# Side-chain replacements in a minibinder against the chemotaxis protein CheW

The starting design is a 63-residue minibinder modelled against CheW from a Deltaproteobacteria bacterium. All structures and changes in binding described here are predictions of a computational model, not experimental observations.

Target sequence: MASPWLRFKIGDSACAIPLHAVVEVTSAGTPRLIPLVPLRVGGILNVRGEPLPVVNGGVVLSDQPSDIHRHVIVLEHEHARIGILVGHVSRIERTMPSTPADDDAAMSCAHVRWVTDGDERLGLVDPEALFQRATELLTEQRPLMGEEPCQSVF

Starting binder sequence: PKKLKVIIIGPKEDPKAEKIKEQILSLIEELKEDGFSASSIQSLFDFLGFKKKGFEIEVEEVD

Predicted starting complex, target first:
Amino acid sequence: MASPWLRFKIGDSACAIPLHAVVEVTSAGTPRLIPLVPLRVGGILNVRGEPLPVVNGGVVLSDQPSDIHRHVIVLEHEHARIGILVGHVSRIERTMPSTPADDDAAMSCAHVRWVTDGDERLGLVDPEALFQRATELLTEQRPLMGEEPCQSVF
Amino acid sequence: PKKLKVIIIGPKEDPKAEKIKEQILSLIEELKEDGFSASSIQSLFDFLGFKKKGFEIEVEEVD
């Protein structure tokens, strides 16, 4: 049985993440600065009375960052939580396209695989790899551009 | 409403350490004003990995 996906937007880019990875979706506020982390990369939000580290979704998922964020997608991995700032969350879908278009290898990486869905580019997110990348962005002073094909920050 | 005791020990050989300590203190004060507990603040800083950068941060509630 296929797992449902949560559709969301980063600027004009459509993305989807497996719903099982999503703890909740809430309205985005204005993040507080984390020392050594540029505010365009991420910050701290209050979500349900807890300080939540958040990452700019455009920085981590797209080569076209956006400063307009209406929602935060809260993820959990190994008992830690992180938020992804996104333009807006659209809908839940039960089935994603079964015909992967040619991957754009130059734009795809461990945490997002870009495919074509009709006339639209769609970013299929791997939640565990996304969590790891977001943590790296929030905990490092200078992002590393190592062996990953995706260049989201630099 | 709790008072917090904050101890920050930074790397001795980093000339920017004092500025970074002040920024960490500023964030902790903002989080305290927002009503977060010492344990929530500690868990956040453990996640953010300042220890790997040479900063030891301890946050405790006091009477």

The binder meets the target through two helices and their adjoining loops. Its first helix lies along the target loop running from Arg32 to Leu36, with Glu30 and Asp34 forming salt bridges to that arginine. Binder Phe36 covers target Asn46, Gly49, Glu50 and Pro51. The second helix sets Leu44, Phe47 and Leu48 against a largely nonpolar surface that includes target Ile34, Ile44 and Pro53. Each round modifies the running best, initially this design, and is compared with it.

## Round 1: p.Ile20Thr/p.Phe47Tyr/p.Leu48Arg

Binder Ile20, in the first helix, rests on target Leu36. In the second helix, Phe47 contacts target Pro53, Ala80 and Thr135, and Leu48 contacts target Ile34.

The variant is predicted to bind far worse and is dropped. The model cannot place it reliably, so its contacts are unknown. Each replacement brings polarity to a nonpolar contact, and the charge of arginine beside target Ile34 may be especially costly, although its effect is not isolated.

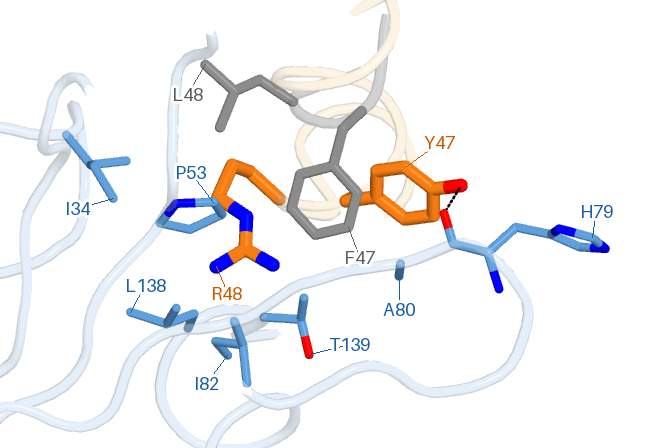
The p.Phe47Tyr/p.Leu48Arg replacements near target Ile34, Pro53 and Ala80, with old side chains in gray, new ones in orange and target residues in blue. In every panel, a dashed line is a polar contact in that particular model; a bond that most other predictions lack is treated as absent in the text.

## Round 2: p.Leu44Trp/p.Leu48Trp/p.Lys53Trp

Binder Leu44 lies against target Ile44, Pro51 and Pro53, and Leu48 against target Ile34. In the following loop, Lys53 touches target Leu36 and Glu140 and hydrogen-bonds to the backbone of Thr139.

For predicted binding, the combination is strongly detrimental, and it is discarded. No dependable pose emerges. The bulky indole rings may demand more room than this surface offers.

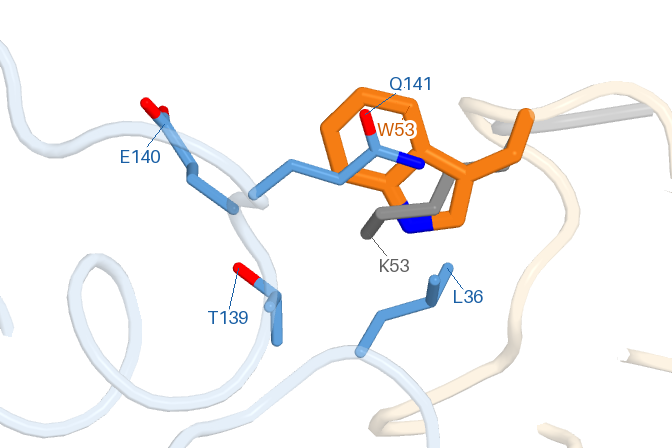
The p.Lys53Trp replacement, with the variant laid onto the earlier pose, beside target Leu36, Thr139 and Glu140.

## Round 3: p.Glu29Lys/p.Glu30Gln/p.Phe47Trp

In the binder's first helix, Glu29 has no persistent target contact, whereas Glu30 pairs with target Arg32. Phe47 occupies the patch formed by target Pro53, Ala80 and Thr135.

The predicted outcome is a gain of affinity, and the variant becomes the running best. The pose shifts. Binder Trp47 keeps target Pro53 and Thr135, leaves Ala80, and reaches Ile82, Leu138 and Thr139. Gln30 exchanges the salt bridge to target Arg32 for a hydrogen bond, while Lys29 finds no steady partner. Fuller coverage of a hydrophobic patch by the larger ring is a plausible explanation, but the replacements share the credit.

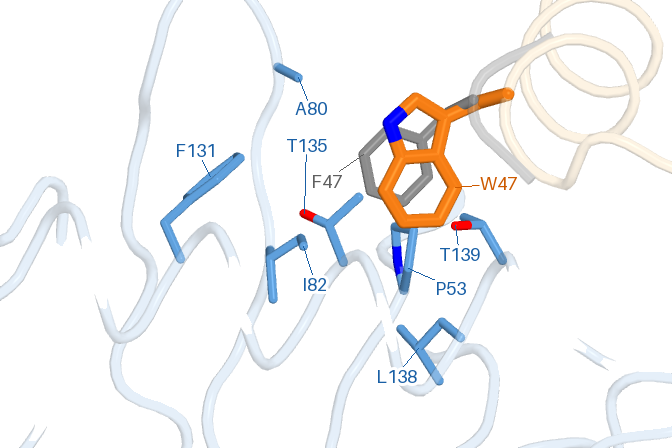
The p.Phe47Trp replacement among target Pro53, Ile82, Thr135, Leu138 and Thr139.

## Round 4: p.Leu31Val/p.Ser40Ala/p.Lys53Arg

In the current pose, binder Leu31 of the first helix grazes target Arg32 and Ile44. Ser40 of the second helix rests on target Pro51, and Lys53 lies against target Leu36 and Gln141.

In this model, the replacements appear to leave the binder worse at binding, and they are not retained. Val31 and Ala40 keep their predecessors' contacts, and binder Leu27 gains target Ile44, but Arg53 touches only Gln141. Losing the contact with target Leu36 may contribute to the decline.

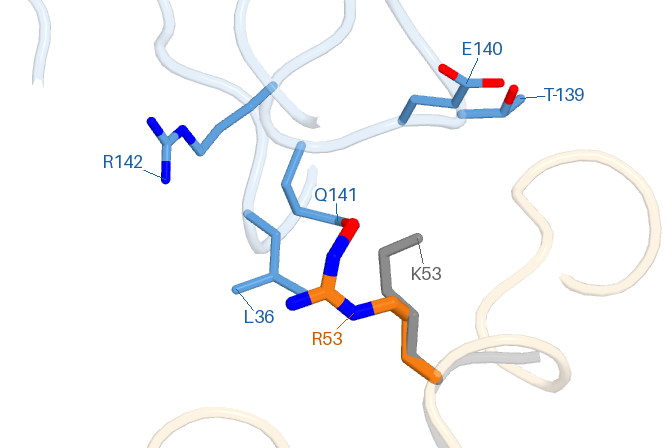
The p.Lys53Arg replacement near target Leu36 and Gln141.

## Round 5: p.Trp47Leu/p.Leu48Asn

Binder Trp47 spans the patch from target Pro53 to Leu138 and Thr139, while its neighbour Leu48 covers target Ile34.

The prediction is, in short, much worse, and the running best stands. The variant has no trustworthy placement. Shrinking the ring to leucine and substituting a polar amide next door probably removes much of the second helix's hydrophobic contact.

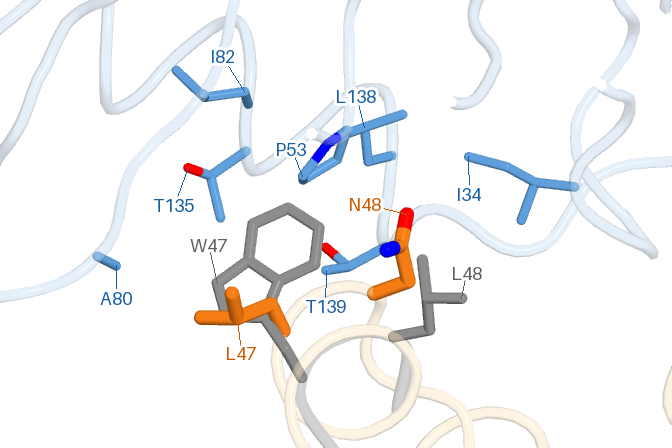
The p.Trp47Leu/p.Leu48Asn replacements near target Ile34, Pro53, Ile82 and Leu138.

## Round 6: p.Leu48Val/p.Lys53Arg

These chemically conservative replacements affect binder Leu48, on target Ile34, and Lys53, on target Leu36 and Gln141.

The variant is set aside, with far weaker predicted binding and no settled pose. Valine is shorter than leucine and less favorable in a helix, so it may meet target Ile34 poorly. Arg53 also appears in the milder loss of round 4, which casts suspicion on Val48, although the accompanying replacements differ.

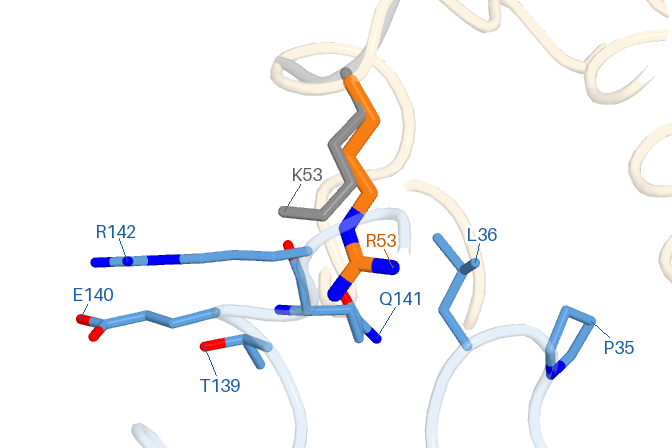
The p.Lys53Arg replacement, with the variant laid onto the earlier pose, near target Leu36 and Gln141.

## Round 7: p.Leu27Ile/p.Phe36Val

Binder Leu27, in the first helix, leans on target Arg32. The ring of Phe36, in the loop between the helices, covers target Asn46, Gly49, Glu50 and Pro51.

For predicted binding, the pair is about neutral, and it is not carried forward. In a shifted pose, Val36 retains only target Pro51. However, Ile27 adds target Ile44 to its contacts, and binder Asp34 gains a backbone hydrogen bond with target Asn46. These gains may offset the loss of the ring.

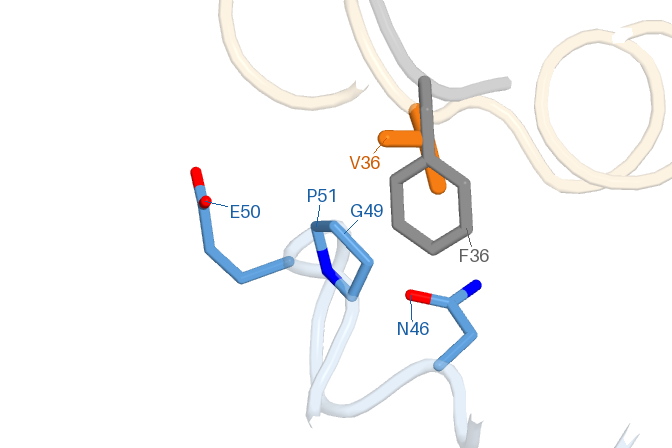
The p.Phe36Val replacement beside target Asn46, Gly49, Glu50 and Pro51.

## Round 8: p.Leu4Phe/p.Ser40Gln

Binder Leu4, in the first strand, makes no lasting contact with the target. Ser40 sits against target Pro51.

The computed result is a gain of affinity, making this variant the running best. Gln40 stays on target Pro51 and adds a hydrogen bond to the backbone of Gly49, presumably because its longer side chain carries a polar group within reach. Phe4 has no steady target contact, though an indirect contribution cannot be excluded.

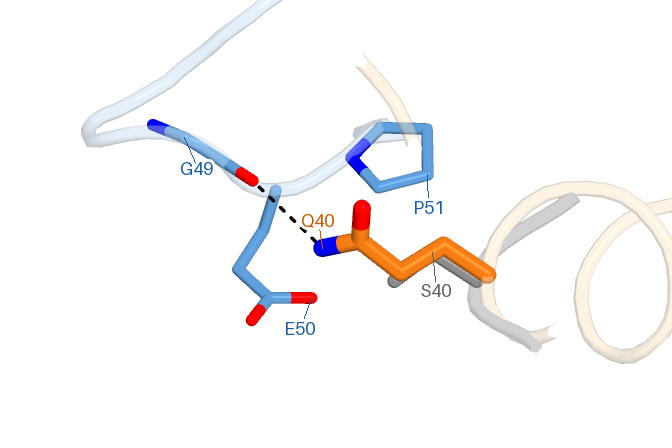
The p.Ser40Gln replacement beside target Gly49, Glu50 and Pro51.

## Round 9: p.Trp47Gln/p.Leu48Lys/p.Lys53Thr

Binder Trp47 covers the patch around target Ile82 and Leu138, Leu48 meets target Ile34, and Lys53 extends to target Leu36 and Gln141.

The model suggests that these replacements leave the binder far worse at binding, and they are rejected. No convincing pose is found. An amide and a charged amine are likely poor partners for this nonpolar surface, and threonine lacks the reach of lysine.

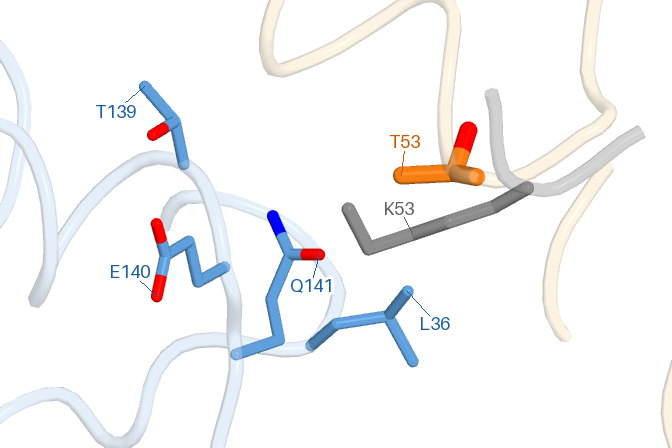
The p.Lys53Thr replacement, with the variant laid onto the earlier pose, near target Leu36 and Gln141.

## Round 10: p.Leu44Met

Binder Leu44, in the second helix, now sits against target Ile44 and Pro53. Methionine is similarly hydrophobic, but unbranched and more flexible.

Put briefly, predicted binding is far worse, so leucine stays. Met44 keeps target Ile44 but trades Pro53 for Pro51. Because this replacement is made alone, the loss belongs to it. The branched shape of leucine may fit better, though the modest change in contacts does not fully explain so large an effect.

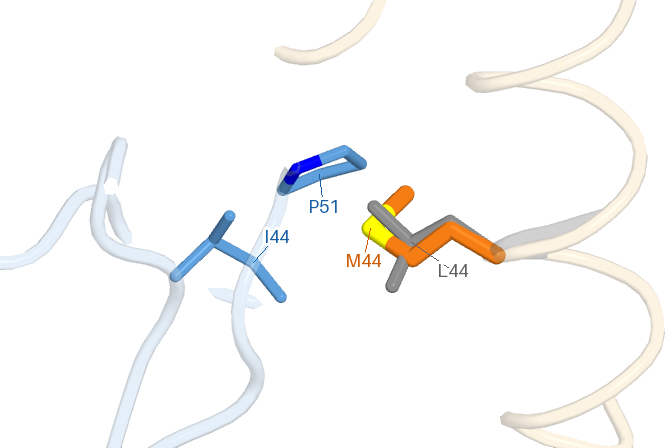
The p.Leu44Met replacement, with the old binder laid onto the new pose, beside target Ile44 and Pro51.

## Round 11: p.Gln23Ile/p.Phe36Tyr

Binder Gln23, in the first helix, rests on target Pro35. Phe36 lies over target Asn46 and the segment from Gly49 to Pro51.

The variant is expected to bind far worse and is dropped. Its position on the target is too uncertain for contacts to reveal a cause. The added hydroxyl may be hard to accommodate, or isoleucine may sit awkwardly against the proline.

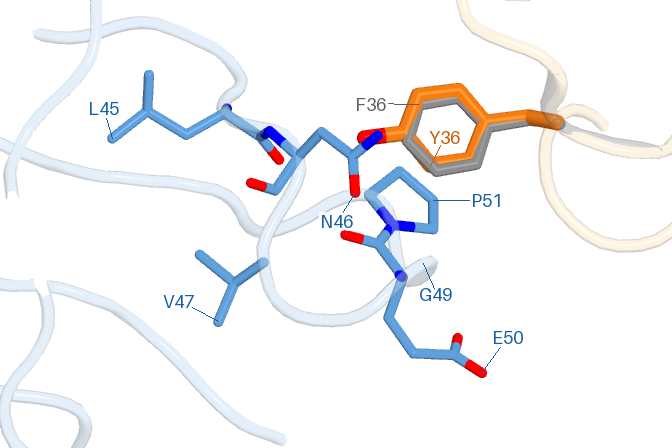
The p.Phe36Tyr replacement, with the variant laid onto the earlier pose, near target Asn46, Gly49, Glu50 and Pro51.

## Round 12: p.Leu27Trp/p.Leu48Phe

Aromatic side chains replace binder Leu27, which contacts target Arg32, and Leu48, which contacts target Ile34.

In the prediction, this pair is highly detrimental to binding, and both leucines are kept. Trp27 touches target Arg32, Ile34, Pro35 and Ile44 and hydrogen-bonds to the backbone of Leu33. Phe48 reaches target Ile34, Ile44, Pro53 and Leu138. Binder Asp34 and Leu44 also gain contacts, with target Asn46 and Pro51 respectively. This richer interface does not explain the loss. Both rings converge on the same target isoleucines, so crowding is possible.

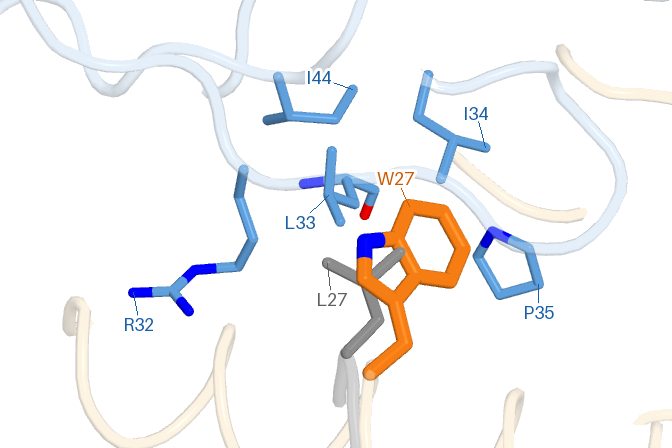
The p.Leu27Trp replacement among target Arg32, Leu33, Ile34, Pro35 and Ile44.

## Round 13: p.Asp34Glu/p.Phe36Tyr/p.Phe50Trp

Binder Asp34 forms a salt bridge with target Arg32, and Phe36 covers the region around target Asn46 and Pro51. Phe50, in the loop after the second helix, rests on target Pro35.

The predicted outcome is a large loss of affinity, leaving the running best unchanged. Glu34 preserves the salt bridge, Tyr36 adds a hydrogen bond to target Asn46, Trp50 extends to target Leu36, and binder Leu44 gains target Pro51. Again, the contacts offer no explanation. Tyr36 is shared with round 11, which makes it suspect without establishing it as the cause.

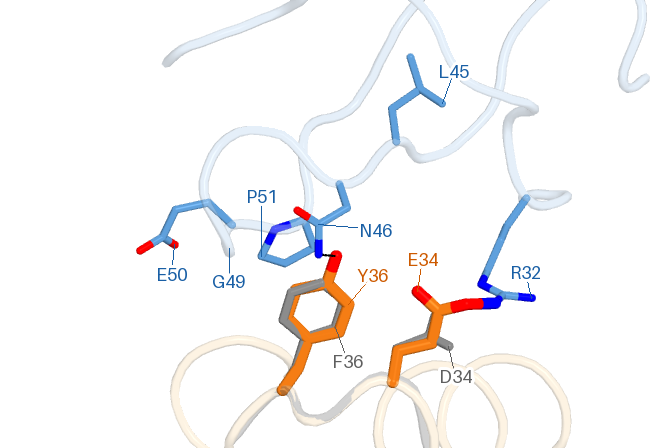
The p.Asp34Glu/p.Phe36Tyr replacements, with the old binder laid onto the new pose, near target Arg32, Asn46 and Pro51.

## Round 14: p.Leu31Lys/p.Asp34Leu/p.Gln40Val

Binder Leu31 brushes target Ile44, and Asp34 pairs with target Arg32. Gln40 rests on target Pro51 and hydrogen-bonds to the backbone of Gly49.

As modelled, the binder becomes much worse at binding, and the variant is discarded. It cannot be positioned with any certainty. Leucine and valine cannot reproduce the salt bridge or the hydrogen bond, and lysine brings positive charge near target Arg32, so several penalties may combine.

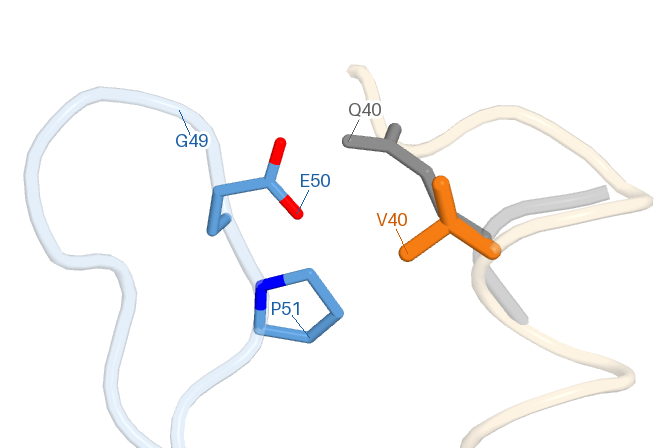
The p.Gln40Val replacement, with the variant laid onto the earlier pose, beside target Gly49, Glu50 and Pro51.

## Round 15: p.Gln30Ser/p.Asp34Phe/p.Leu48Met

Binder Gln30 and Asp34 both engage target Arg32, through a hydrogen bond and a salt bridge respectively. Leu48 lies on target Ile34.

The computed verdict on binding is far worse, and nothing is carried forward. No reliable pose results. Serine is probably too short to reach the arginine and phenylalanine offers no countercharge, while methionine may also disturb the fit at target Ile34.

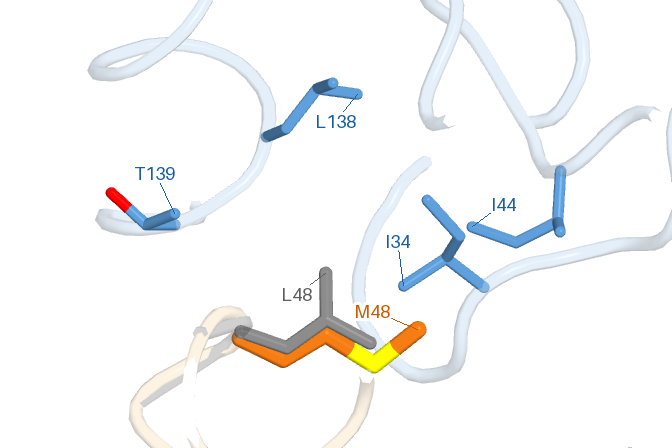
The p.Leu48Met replacement, with the variant laid onto the earlier pose, near target Ile34, Ile44 and Leu138.

## Round 16: p.Ile7Thr

Binder Ile7 lies in the first strand and has no consistent contact with the target. Threonine keeps its branched, strand-favoring shape but introduces a hydroxyl.

The variant is predicted to bind better and becomes the running best. Thr7 makes only glancing contact with Cys150 and Gln151 in the target's C-terminal tail. That alone hardly explains the gain, which may instead reflect how the whole strand meets the tail.

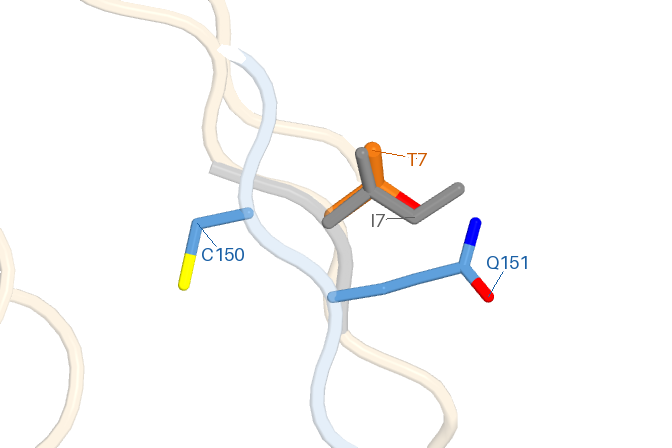
The p.Ile7Thr replacement, with the old binder laid onto the new pose, near target Cys150 and Gln151.

## The resulting design

The best design overall carries p.Leu4Phe/p.Ile7Thr/p.Glu29Lys/p.Glu30Gln/p.Ser40Gln/p.Phe47Trp. It is predicted to bind far better than the starting design, and the model is confident of its interface.

Final binder sequence: PKKFKVTIIGPKEDPKAEKIKEQILSLIKQLKEDGFSASQIQSLFDWLGFKKKGFEIEVEEVD

Beyond the helical interface, the target's tail now pairs with the binder's first strand. Backbone hydrogen bonds join binder Phe4, Val6, Ile8 and Gly10 to target residues from Phe154 back to Glu147. Binder Val6, Leu25, Lys29 and Lys32 gather around target Phe154, although binder Glu18 lies close to the like charge of target Glu148.

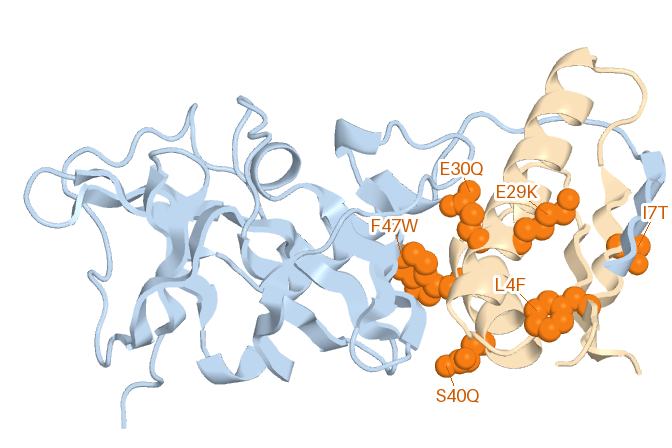
The final complex, with the target in pale blue, the binder in pale orange and side chains that differ from the start as orange spheres.

## What the target asks of a binder

The predictions favor a closely fitted hydrophobic centre: binder Trp47 on the patch around target Pro53, Ile82 and Leu138, Leu44 on target Ile44 and Pro53, and Leu48 on target Ile34. Even methionine at binder position 44 is costly. Every variant altering position 48 fares much worse, though always in company with other replacements.

Around this centre, the model favors binder Asp34 and Gln30 as polar partners for target Arg32, Gln40 for the backbone of target Gly49, and Lys53 beside target Leu36. Binder Phe36 suits the surface around target Pro51, although valine is tolerated there alongside Ile27. The target's tail appears to favor an accessible strand, with threonine preferred to isoleucine at binder position 7.

The predictions argue against polar or charged groups in the hydrophobic centre, against stripping target Arg32 of its partners, and, less certainly, against tyrosine at binder position 36 or arginine at 53. They also discourage enlarging several side chains at once, since additional contacts need not bring better predicted binding.